Recognition of a gammaproteobacterial HTH domain by an antibody Fv

The target is an HTH domain-containing protein from Gammaproteobacteria, or one domain of it: MIKRLELLRHVAEQQGTLNTRQLAQSLGRDYKNVHTDVSALEEFGLIEKGEKGVLTVPYDEIVIHAGLTEAA

The starting binder is an antibody Fv: VH: QVQLPESGPRLVKPSETLSLTCSVSGESITKSYNRWTWIRQHPGKGLEWIGNINIETGPYYSPSLKTRLTISIDTSKNQFYLRLNSATAADTAVYYCARDGSSFSFDDGIPQGFGVWGQGTTVTVSS VL: DIVMTQSPLSLPVTPGEPASISCRSSQSLLNDDDLNFLDWYLQKPGQSPQLLIYLASNRYSGVPDRFSGSGSGTYFTLKISRVEAEDVGVYYCMQDRGYPYTFGQGTKVEIK

A model of the two together, with the target as the first chain:
């Protein structure tokens, strides 16, 4: 959860400049783990892929509702 | 050398929980580039991926089993687990643990697939 | 789910001859970094599966060079240049492009 939110924020800061490989390198994370996170966020509509696979967040703000305990 | 012996009961009664352990030896289960995986094979049938867990990303489950399935890690024991609730005869299979890994030869994790497998354990669900 | 379809399902071979197995996916296994998420596994009789080829064309450590993989997108081929008796068993393709990971039905290779 925390690593996926960090990834989402990083994409939003770099809008349209990184593909999945470059994102993994920039985060210092395992490529397949990042590929998996990107795919999940894309399925939820939180990440979109553009030309040459560059990644964007299509919203200016994302509100996450989480309890006082870990949420899925 | 990494080894992944599976253990657990060989016979499970219908409606009970199927519980298996994979003991990881030769490597720490905390390496973030490994996805610790359960795969099963029904009698006379092919391979079915049922789920995995990674210390960084958490678990993923096959949709067909998701409502009954839990995969977890115990880092202090260097083990990961399969728990399948409400077992039926359809869950009778050989269960394998496997490591979905990355190459060590480089500065990043190049996906390498299931390079290491356990020996498999047969679980029969029968009254 | 991505459906993996192997052909043939049964492949009798004569030692020393070439063999070829195909695998077709219902969706492209090629990602935005030009990686094809397709593996080949061999399950010899009475054994656990073993990895042969990953990312469509890379031989896993210790796999003989008579095994080669090729293909991209939705169609992939495993070739054995000269079949040996130890190559008998069931061959599976598998995609890990996306969850759930899925296997082909298997191709049983046996000596004729």
């Amino acid at each position: 959860m925390i690593k996926r939110l960090e990834l989402l924020r990083h994409v939003a800061e770099q809008q349209g400049t990184l593909n999945t490989r470059q994102l993994a390198q920039s985060l210092g994370r395992d490529y397949k783990n990042v590929h998996t996170d990107v795919s999940a966020l894309e399925e939820f509509g939180l990440i979109e892929k553009g030309e040459k696979g560059v990644l964007t967040v299509p919203y200016d703000e994302i509100v996450i509702h989480a309890g006082l305990t870990e949420a899925a | 050398q990494v080894q992944l012996p599976e253990s657990g009961p060989r016979l499970v009664k219908p409606s009970e929980t199927l519980s298996l352990t994979c003991s990881v030896s030769g490597e720490s289960i905390t390496k973030s580039y490994n996805r610790w995986t359960w795969i099963r094979q029904h009698p006379g049938k092919g391979l079915e991926w049922i789920g995995n867990i990674n210390i960084e990303t958490g678990p993923y489950y096959s949709p067909s089993l998701k409502t009954r399935l839990t995969i977890s890690i115990d880092t202090s024991k260097n083990q990961f687990y399969l728990r399948l609730n409400s077992a039926t005869a359809a869950d009778t299979a050989v269960y394998y643990c496997a490591r979905d890994g990355s190459s060590f030869s480089f500065d990043d994790g190049i996906p390498q697939g299931f390079g290491v497998w356990g020996q498999g354990t047969t679980v029969t669900v029968s009254s | 789910d991505i459906v993996m379809t192997q052909s043939p399902l049964s492949l009798p071979v004569t030692p020393g001859e070439p063999a070829s197995i195909s695998c077709r996916s219902s969706q492209s296994l090629l990602n935005d970094d030009d990686l094809n998420f397709l593996d080949w596994y061999l399950q010899k009789p009475g054994q656990s599966p073993q990895l042969l080829i990953y990312l469509a064309s890379n031989r896993y450590s210790g796999v003989p060079d008579r095994f080669s993989g090729s293909g991209s997108g939705t169609y992939f081929t495993l070739k054995i240049s000269r079949v040996e008796a130890e190559d008998v068993g069931v061959y599976y393709c598998m995609q890990d492009r996306g969850y759930p990971y899925t296997f082909g039905q298997g191709t049983k290779v046996e000596i004729k």

The site is largely helical and rich in charge. In the starting complex, VH meets the target's Asp30, Lys32 and Asn33, VL meets its His35 and Lys49, and both touch its Arg21 and Tyr31. Numbering runs sequentially along each chain, without an antibody scheme, and binder residues are marked VH or VL. All structures and binding changes here are computed, and none is measured in the laboratory. Each mutant is compared with the parent sequence, the best design up to that point.

In terms of predicted binding, changing VH serine 102 to asparagine and VH glycine 109 to isoleucine makes the binder superior to the starting sequence. Both lie in CDR-H3. The asparagine keeps the serine's hydrogen bond to target Asp30 and adds one to the backbone of Tyr31. Where glycine hardly met the target, isoleucine packs against Ala24 and Gln25 and forms a main-chain hydrogen bond with Arg21. The pose shifts too, so neither edit can claim the gain alone. Both are carried forward.

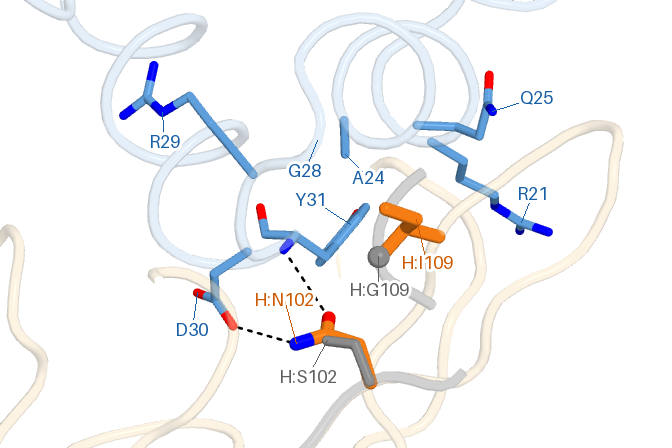
VH serine 102 to asparagine and glycine 109 to isoleucine, with the old binder laid onto the new pose, old side chains gray, new ones orange, and target residues including Arg21, Ala24, Gln25, Asp30 and Tyr31 blue. Each close-up shows one of several predicted models, with close polar atoms joined by dashes; the discussion ignores those that don't recur across predictions.

It seems from the model that the mutant with VH serine 32 to aspartate and VL phenylalanine 37 to tyrosine binds far less strongly than the parent sequence. The CDR-H1 aspartate only grazes target Asn33, and the CDR-L1 tyrosine rests on Lys32 as phenylalanine did. Farther away, VH Ile109 loses its hold on target Arg21 and Ala24. An acid may be unwelcome near target Asp30, but the contacts do not settle the cause.

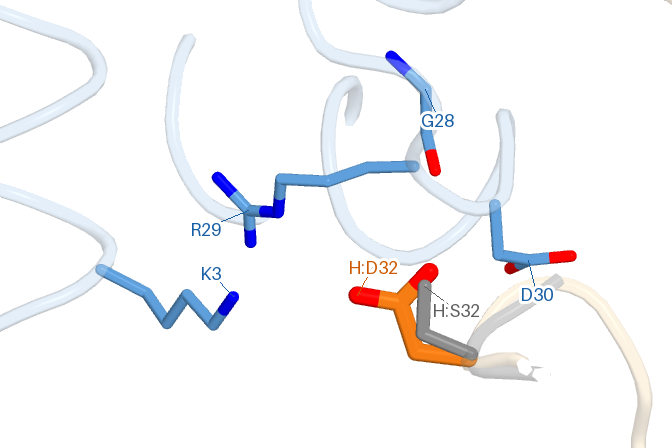
VH serine 32 to aspartate, with target Lys3, Gly28, Arg29 and Asp30.

The mutant with VH serine 32 to glycine and VH phenylalanine 106 to aspartate is predicted to bind better. Both positions are peripheral before and after, the first brushing target Asp30 and Asn33 and the second, in CDR-H3, brushing Gln25. The contacts do not explain the gain. Both edits join the parent sequence.

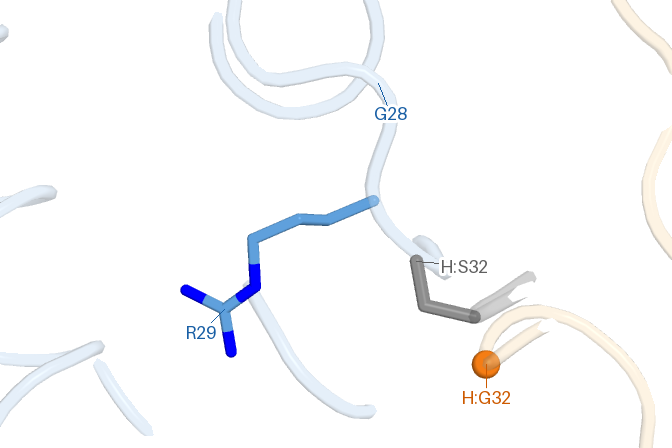
VH serine 32 to glycine, with target Gly28 and Arg29.

With VH aspartate 107 to histidine and VH proline 111 to tryptophan, the modelled association is much weaker than in the parent sequence. Position 107 stays marginal. Proline packed against target Tyr31 and Lys32, whereas tryptophan lies against Arg21 and Tyr31, and VH Ile109 loses its main-chain bond to Arg21. The bulky indole may displace CDR-H3 from a surface that suits a compact ring.

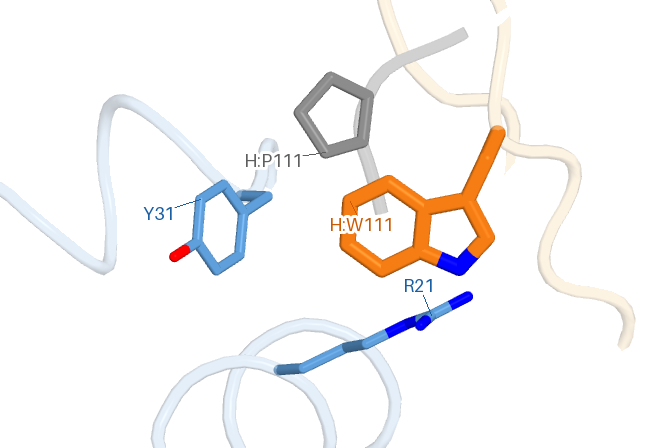
VH proline 111 to tryptophan, with the old binder laid onto the new pose, beside target Arg21 and Tyr31.

The computed verdict on VL aspartate 32 to serine with VL phenylalanine 37 to leucine is essentially unchanged binding. Serine keeps the hydrogen bond to target His35 and replaces the salt bridge to Lys49 with a hydrogen bond, while removing a negative charge near Glu42. Leucine gives up the packing on target Lys32, which gains a salt bridge from VH Asp100. These exchanges may roughly cancel, and the parent sequence stays.

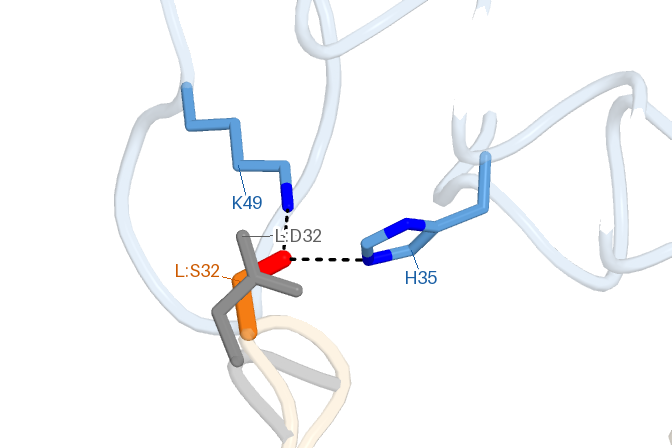
VL aspartate 32 to serine, with target His35 and Lys49.

After VH tyrosine 33 to methionine and VH asparagine 102 to glycine, the predicted affinity is far lower. Methionine lies against target Asp30 as tyrosine did, but glycine forms neither of the asparagine's hydrogen bonds. VH Ile109 and Ile110 also lose contacts with target Arg21. The missing amide is the likelier cause, though the edits are not tested apart.

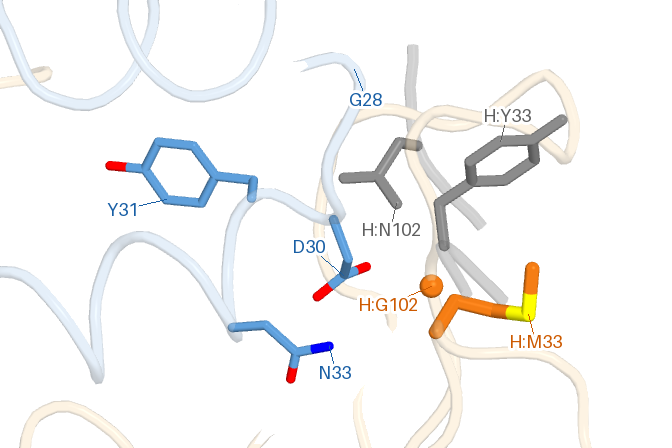
VH tyrosine 33 to methionine and asparagine 102 to glycine, with target Gly28, Asp30, Tyr31 and Asn33.

In terms of modelled binding, VH glutamate 56 to proline with VH aspartate 100 to tyrosine leaves the binder far inferior to the parent sequence. The CDR-H2 glutamate formed salt bridges to target Lys3 and Arg29 and a hydrogen bond to Asn33, none of which a proline side chain can supply. The aspartate lay at the fringe of target Lys32. The mutant has no reliable pose, so its contacts are unknown.

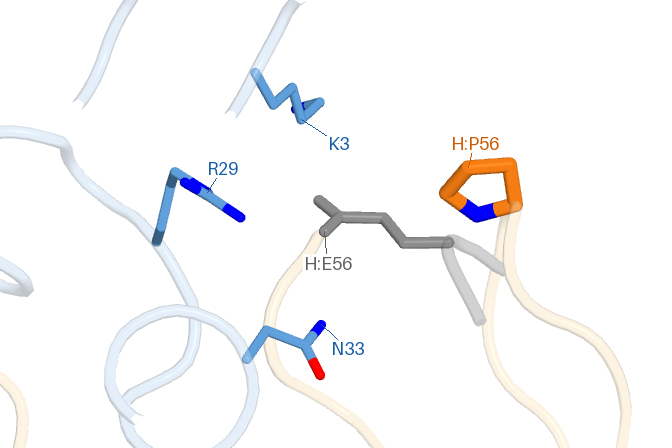
VH glutamate 56 to proline, laid onto the parent pose, with target Lys3, Arg29 and Asn33.

The VH isoleucine 110 to threonine mutant appears, by prediction, to bind far less strongly. Isoleucine packed against target Arg21, while the smaller, polar threonine makes no lasting contact. Since this edit stands alone, the loss belongs to position 110, and it suggests that the arginine needs a sufficiently large nonpolar partner here.

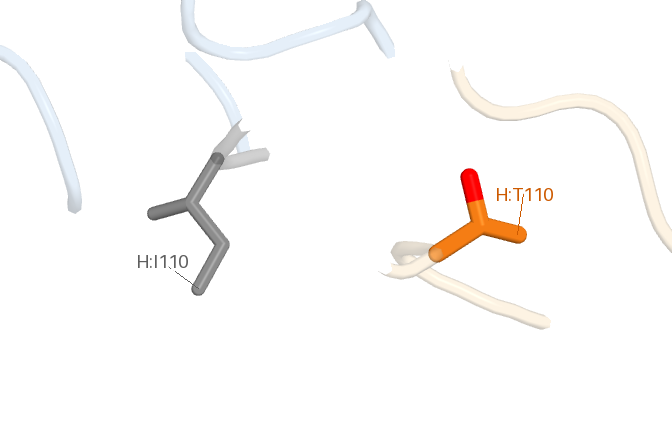
VH isoleucine 110 to threonine, with the old binder laid onto the new pose and no target residue near enough to draw.

The mutant with VH asparagine 102 to leucine and VH aspartate 108 to proline is expected to bind much worse. Leucine resembles asparagine in size, but its side chain cannot hydrogen-bond, and the links to target Asp30 and Tyr31 vanish. Proline still packs on target Arg21, although VH Ile109 next door loses its main-chain bond to that residue. Lost polarity and a constrained backbone could both contribute.

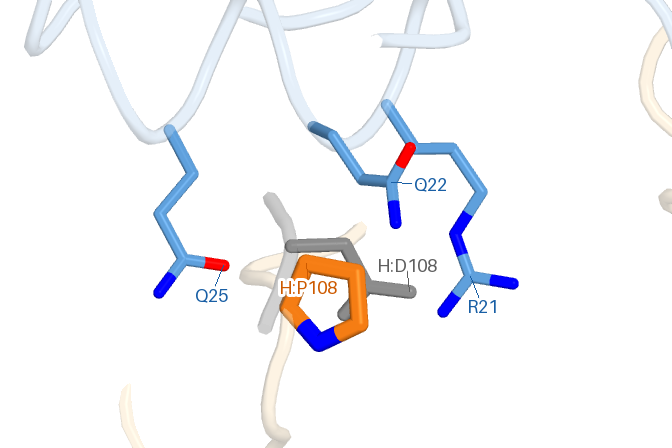
VH aspartate 108 to proline, with target Arg21, Gln22 and Gln25.

In the VH aspartate 108 to tyrosine mutant, the predicted association is stronger than in the parent sequence. Both residues pack on target Arg21, but an aromatic ring offers a broader face, which probably suits the long, flat-tipped arginine. Nearby, VL Asp33 trades its salt bridge with target Lys49 for one with Arg21 and gains a hydrogen bond to that residue's backbone. VH Asp106 adds a backbone hydrogen bond with target Gln25. The tyrosine is carried forward.

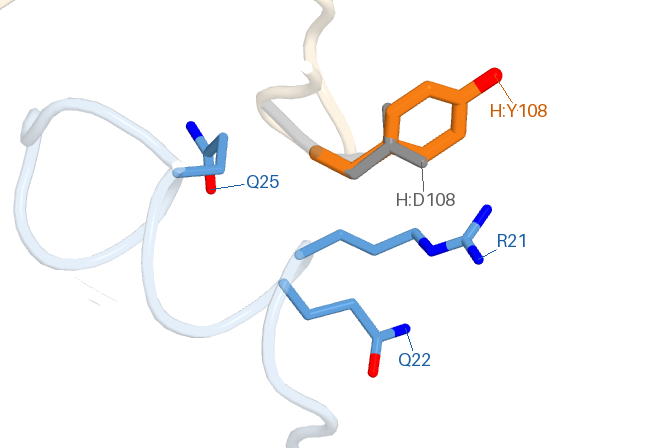
VH aspartate 108 to tyrosine, with target Arg21, Gln22 and Gln25.

The computed verdict on VH aspartate 107 to asparagine with VL aspartate 33 to histidine is greatly reduced binding. No dependable pose emerges. VH Asp107 only skirted target Gln22 and Gln25, whereas VL Asp33 held Arg21 by a salt bridge and hydrogen bonds and also bonded to Tyr31. Losing that carboxylate is the more plausible explanation.

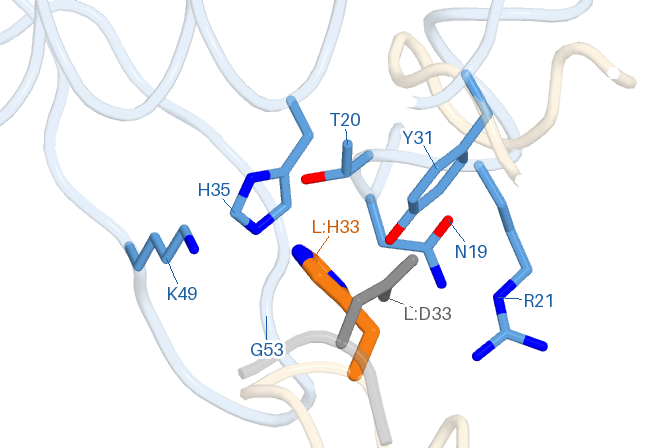
VL aspartate 33 to histidine, laid onto the parent pose, with target residues including Asn19, Thr20, Arg21 and Tyr31.

After VH arginine 35 to tyrosine and VH isoleucine 109 to leucine, the modelled affinity is far lower. The CDR-H1 tyrosine keeps the hydrogen bond to target Asn33, but merely packs on Asp30 where arginine formed a salt bridge, and it no longer packs on Lys32. Leucine preserves the isoleucine's contacts except that with target Gly28. The lost charge pair looks the larger change, though side-chain shape at 109 may also matter.

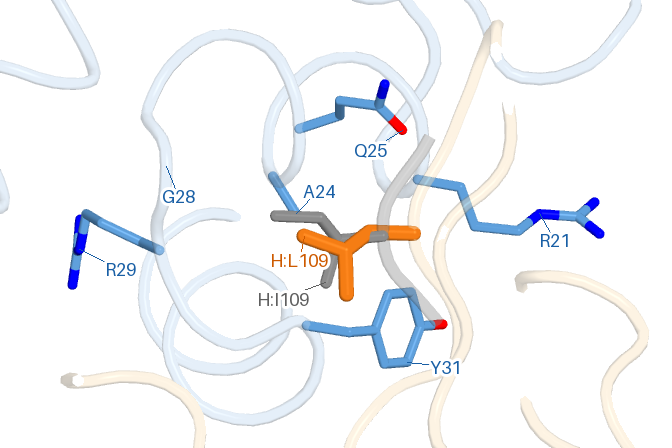
VH isoleucine 109 to leucine, with target residues including Arg21, Ala24, Gln25 and Gly28.

As for binding the target, VH isoleucine 110 to phenylalanine is predicted to make the binder far inferior to the parent sequence. The ring scarcely reaches target Arg21, on which isoleucine packed. VH Ile109 loses its contacts with target Arg21 and Gly28, and VH Pro111 loses Lys32. Taken with the threonine mutant, this suggests that position 110 requires the right shape as well as hydrophobicity.

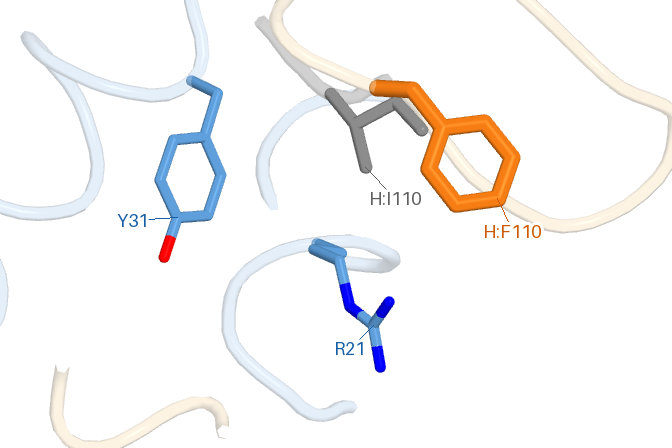
VH isoleucine 110 to phenylalanine, with target Arg21 and Tyr31.

It seems from the computation that the mutant with VL leucine 35 to lysine and VL phenylalanine 37 to tyrosine binds far less strongly. In the parent sequence, the leucine packs on target Arg21 and Tyr31, and the phenylalanine on Lys32. Lysine would bring a positive charge to this already basic patch. Repulsion is only a guess, because the pose is uncertain and the tyrosine also appeared in an earlier low-ranking mutant.

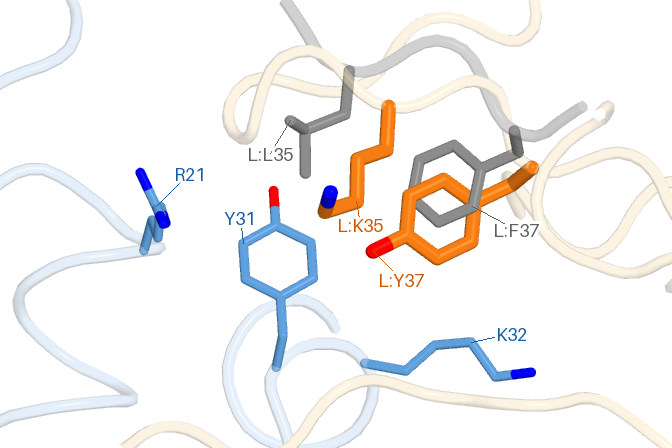
VL leucine 35 to lysine and phenylalanine 37 to tyrosine, with target Arg21, Tyr31 and Lys32.

The mutant with VH arginine 35 to glutamate and VH isoleucine 109 to glutamine binds much worse, according to the prediction. It yields no trustworthy pose. Glutamate would face target Asp30 with a like charge in place of a salt bridge, and glutamine would put a polar group where isoleucine covered Ala24, Gln25 and Gly28. Either could account for the loss.

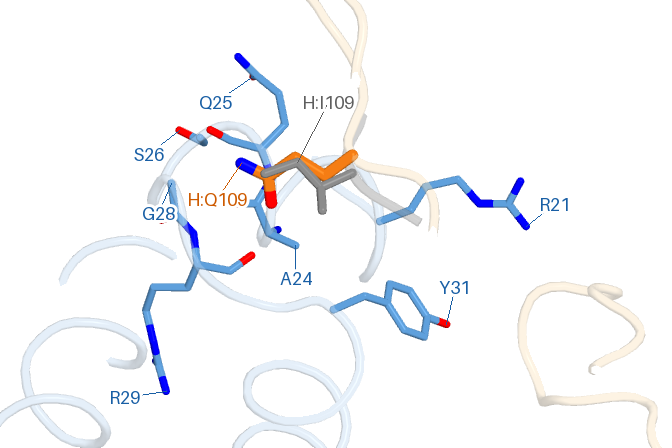
VH isoleucine 109 to glutamine, laid onto the parent pose, with target residues including Arg21, Ala24, Gln25 and Gly28.

With VH asparagine 102 to serine and VL aspartate 34 to tyrosine, the computed association is much weaker than in the parent sequence. Serine keeps the hydrogen bond to target Asp30 but loses the packing there and the bond to the Tyr31 backbone, perhaps for lack of reach. The aspartate only brushed target Arg21 and the tyrosine makes no stable contact, but neighbouring VL Asp33 loses its salt bridge to Arg21. Either edit may be responsible.

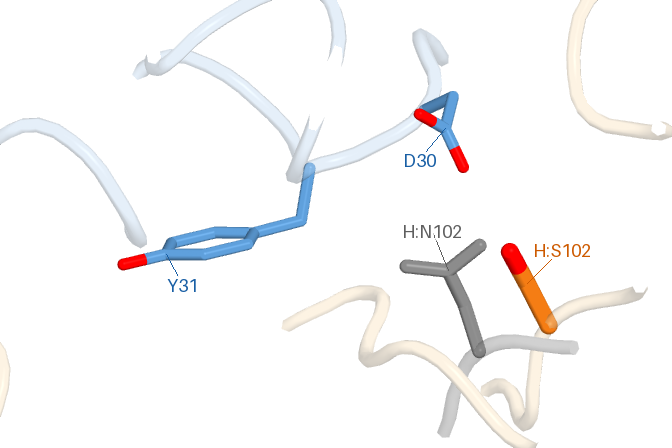
VH asparagine 102 to serine, with target Asp30 and Tyr31.

The best design overall carries Gly32, Asn102, Asp106, Tyr108 and Ile109 in VH and leaves VL unchanged. It is predicted to bind far better than the start, with a confidently modelled interface.

Its sequence is: VH: QVQLPESGPRLVKPSETLSLTCSVSGESITKGYNRWTWIRQHPGKGLEWIGNINIETGPYYSPSLKTRLTISIDTSKNQFYLRLNSATAADTAVYYCARDGNSFSDDYIIPQGFGVWGQGTTVTVSS VL: DIVMTQSPLSLPVTPGEPASISCRSSQSLLNDDDLNFLDWYLQKPGQSPQLLIYLASNRYSGVPDRFSGSGSGTYFTLKISRVEAEDVGVYYCMQDRGYPYTFGQGTKVEIK

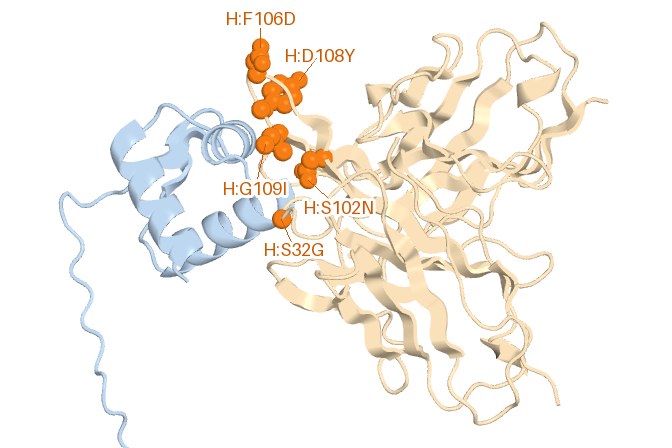
The whole final complex, with the target pale blue, the binder pale orange and the side chains that differ from the start as orange spheres.

The predictions favor a binder that surrounds target Arg21, with an aromatic ring at VH 108, isoleucine at VH 110, leucine at VL 35 and a carboxylate at VL 33. Isoleucine at VH 109 adds a main-chain bond to that arginine and covers target Ala24, Gln25 and Gly28. Around target Asp30 to Asn33, they favor asparagine at VH 102, arginine at VH 35 and a compact proline at VH 111, with glutamate at VH 56 reaching Lys3 and Asn33. Only the preferences at VH 108 and 110 rest on single edits, and the others are inferred from pairs. VL 32 and 37 appear more forgiving, accepting serine and leucine together.

The predictions disfavor threonine or phenylalanine at VH 110, and changes that loosen the bond between VH Ile109 and target Arg21. Less certainly, they argue against removing the charges at VH 35, VH 56 and VL 33, shortening the amide at VH 102 or making it nonpolar, and placing tyrosine at VL 37, an acid beside target Asp30 or a base beside target Arg21.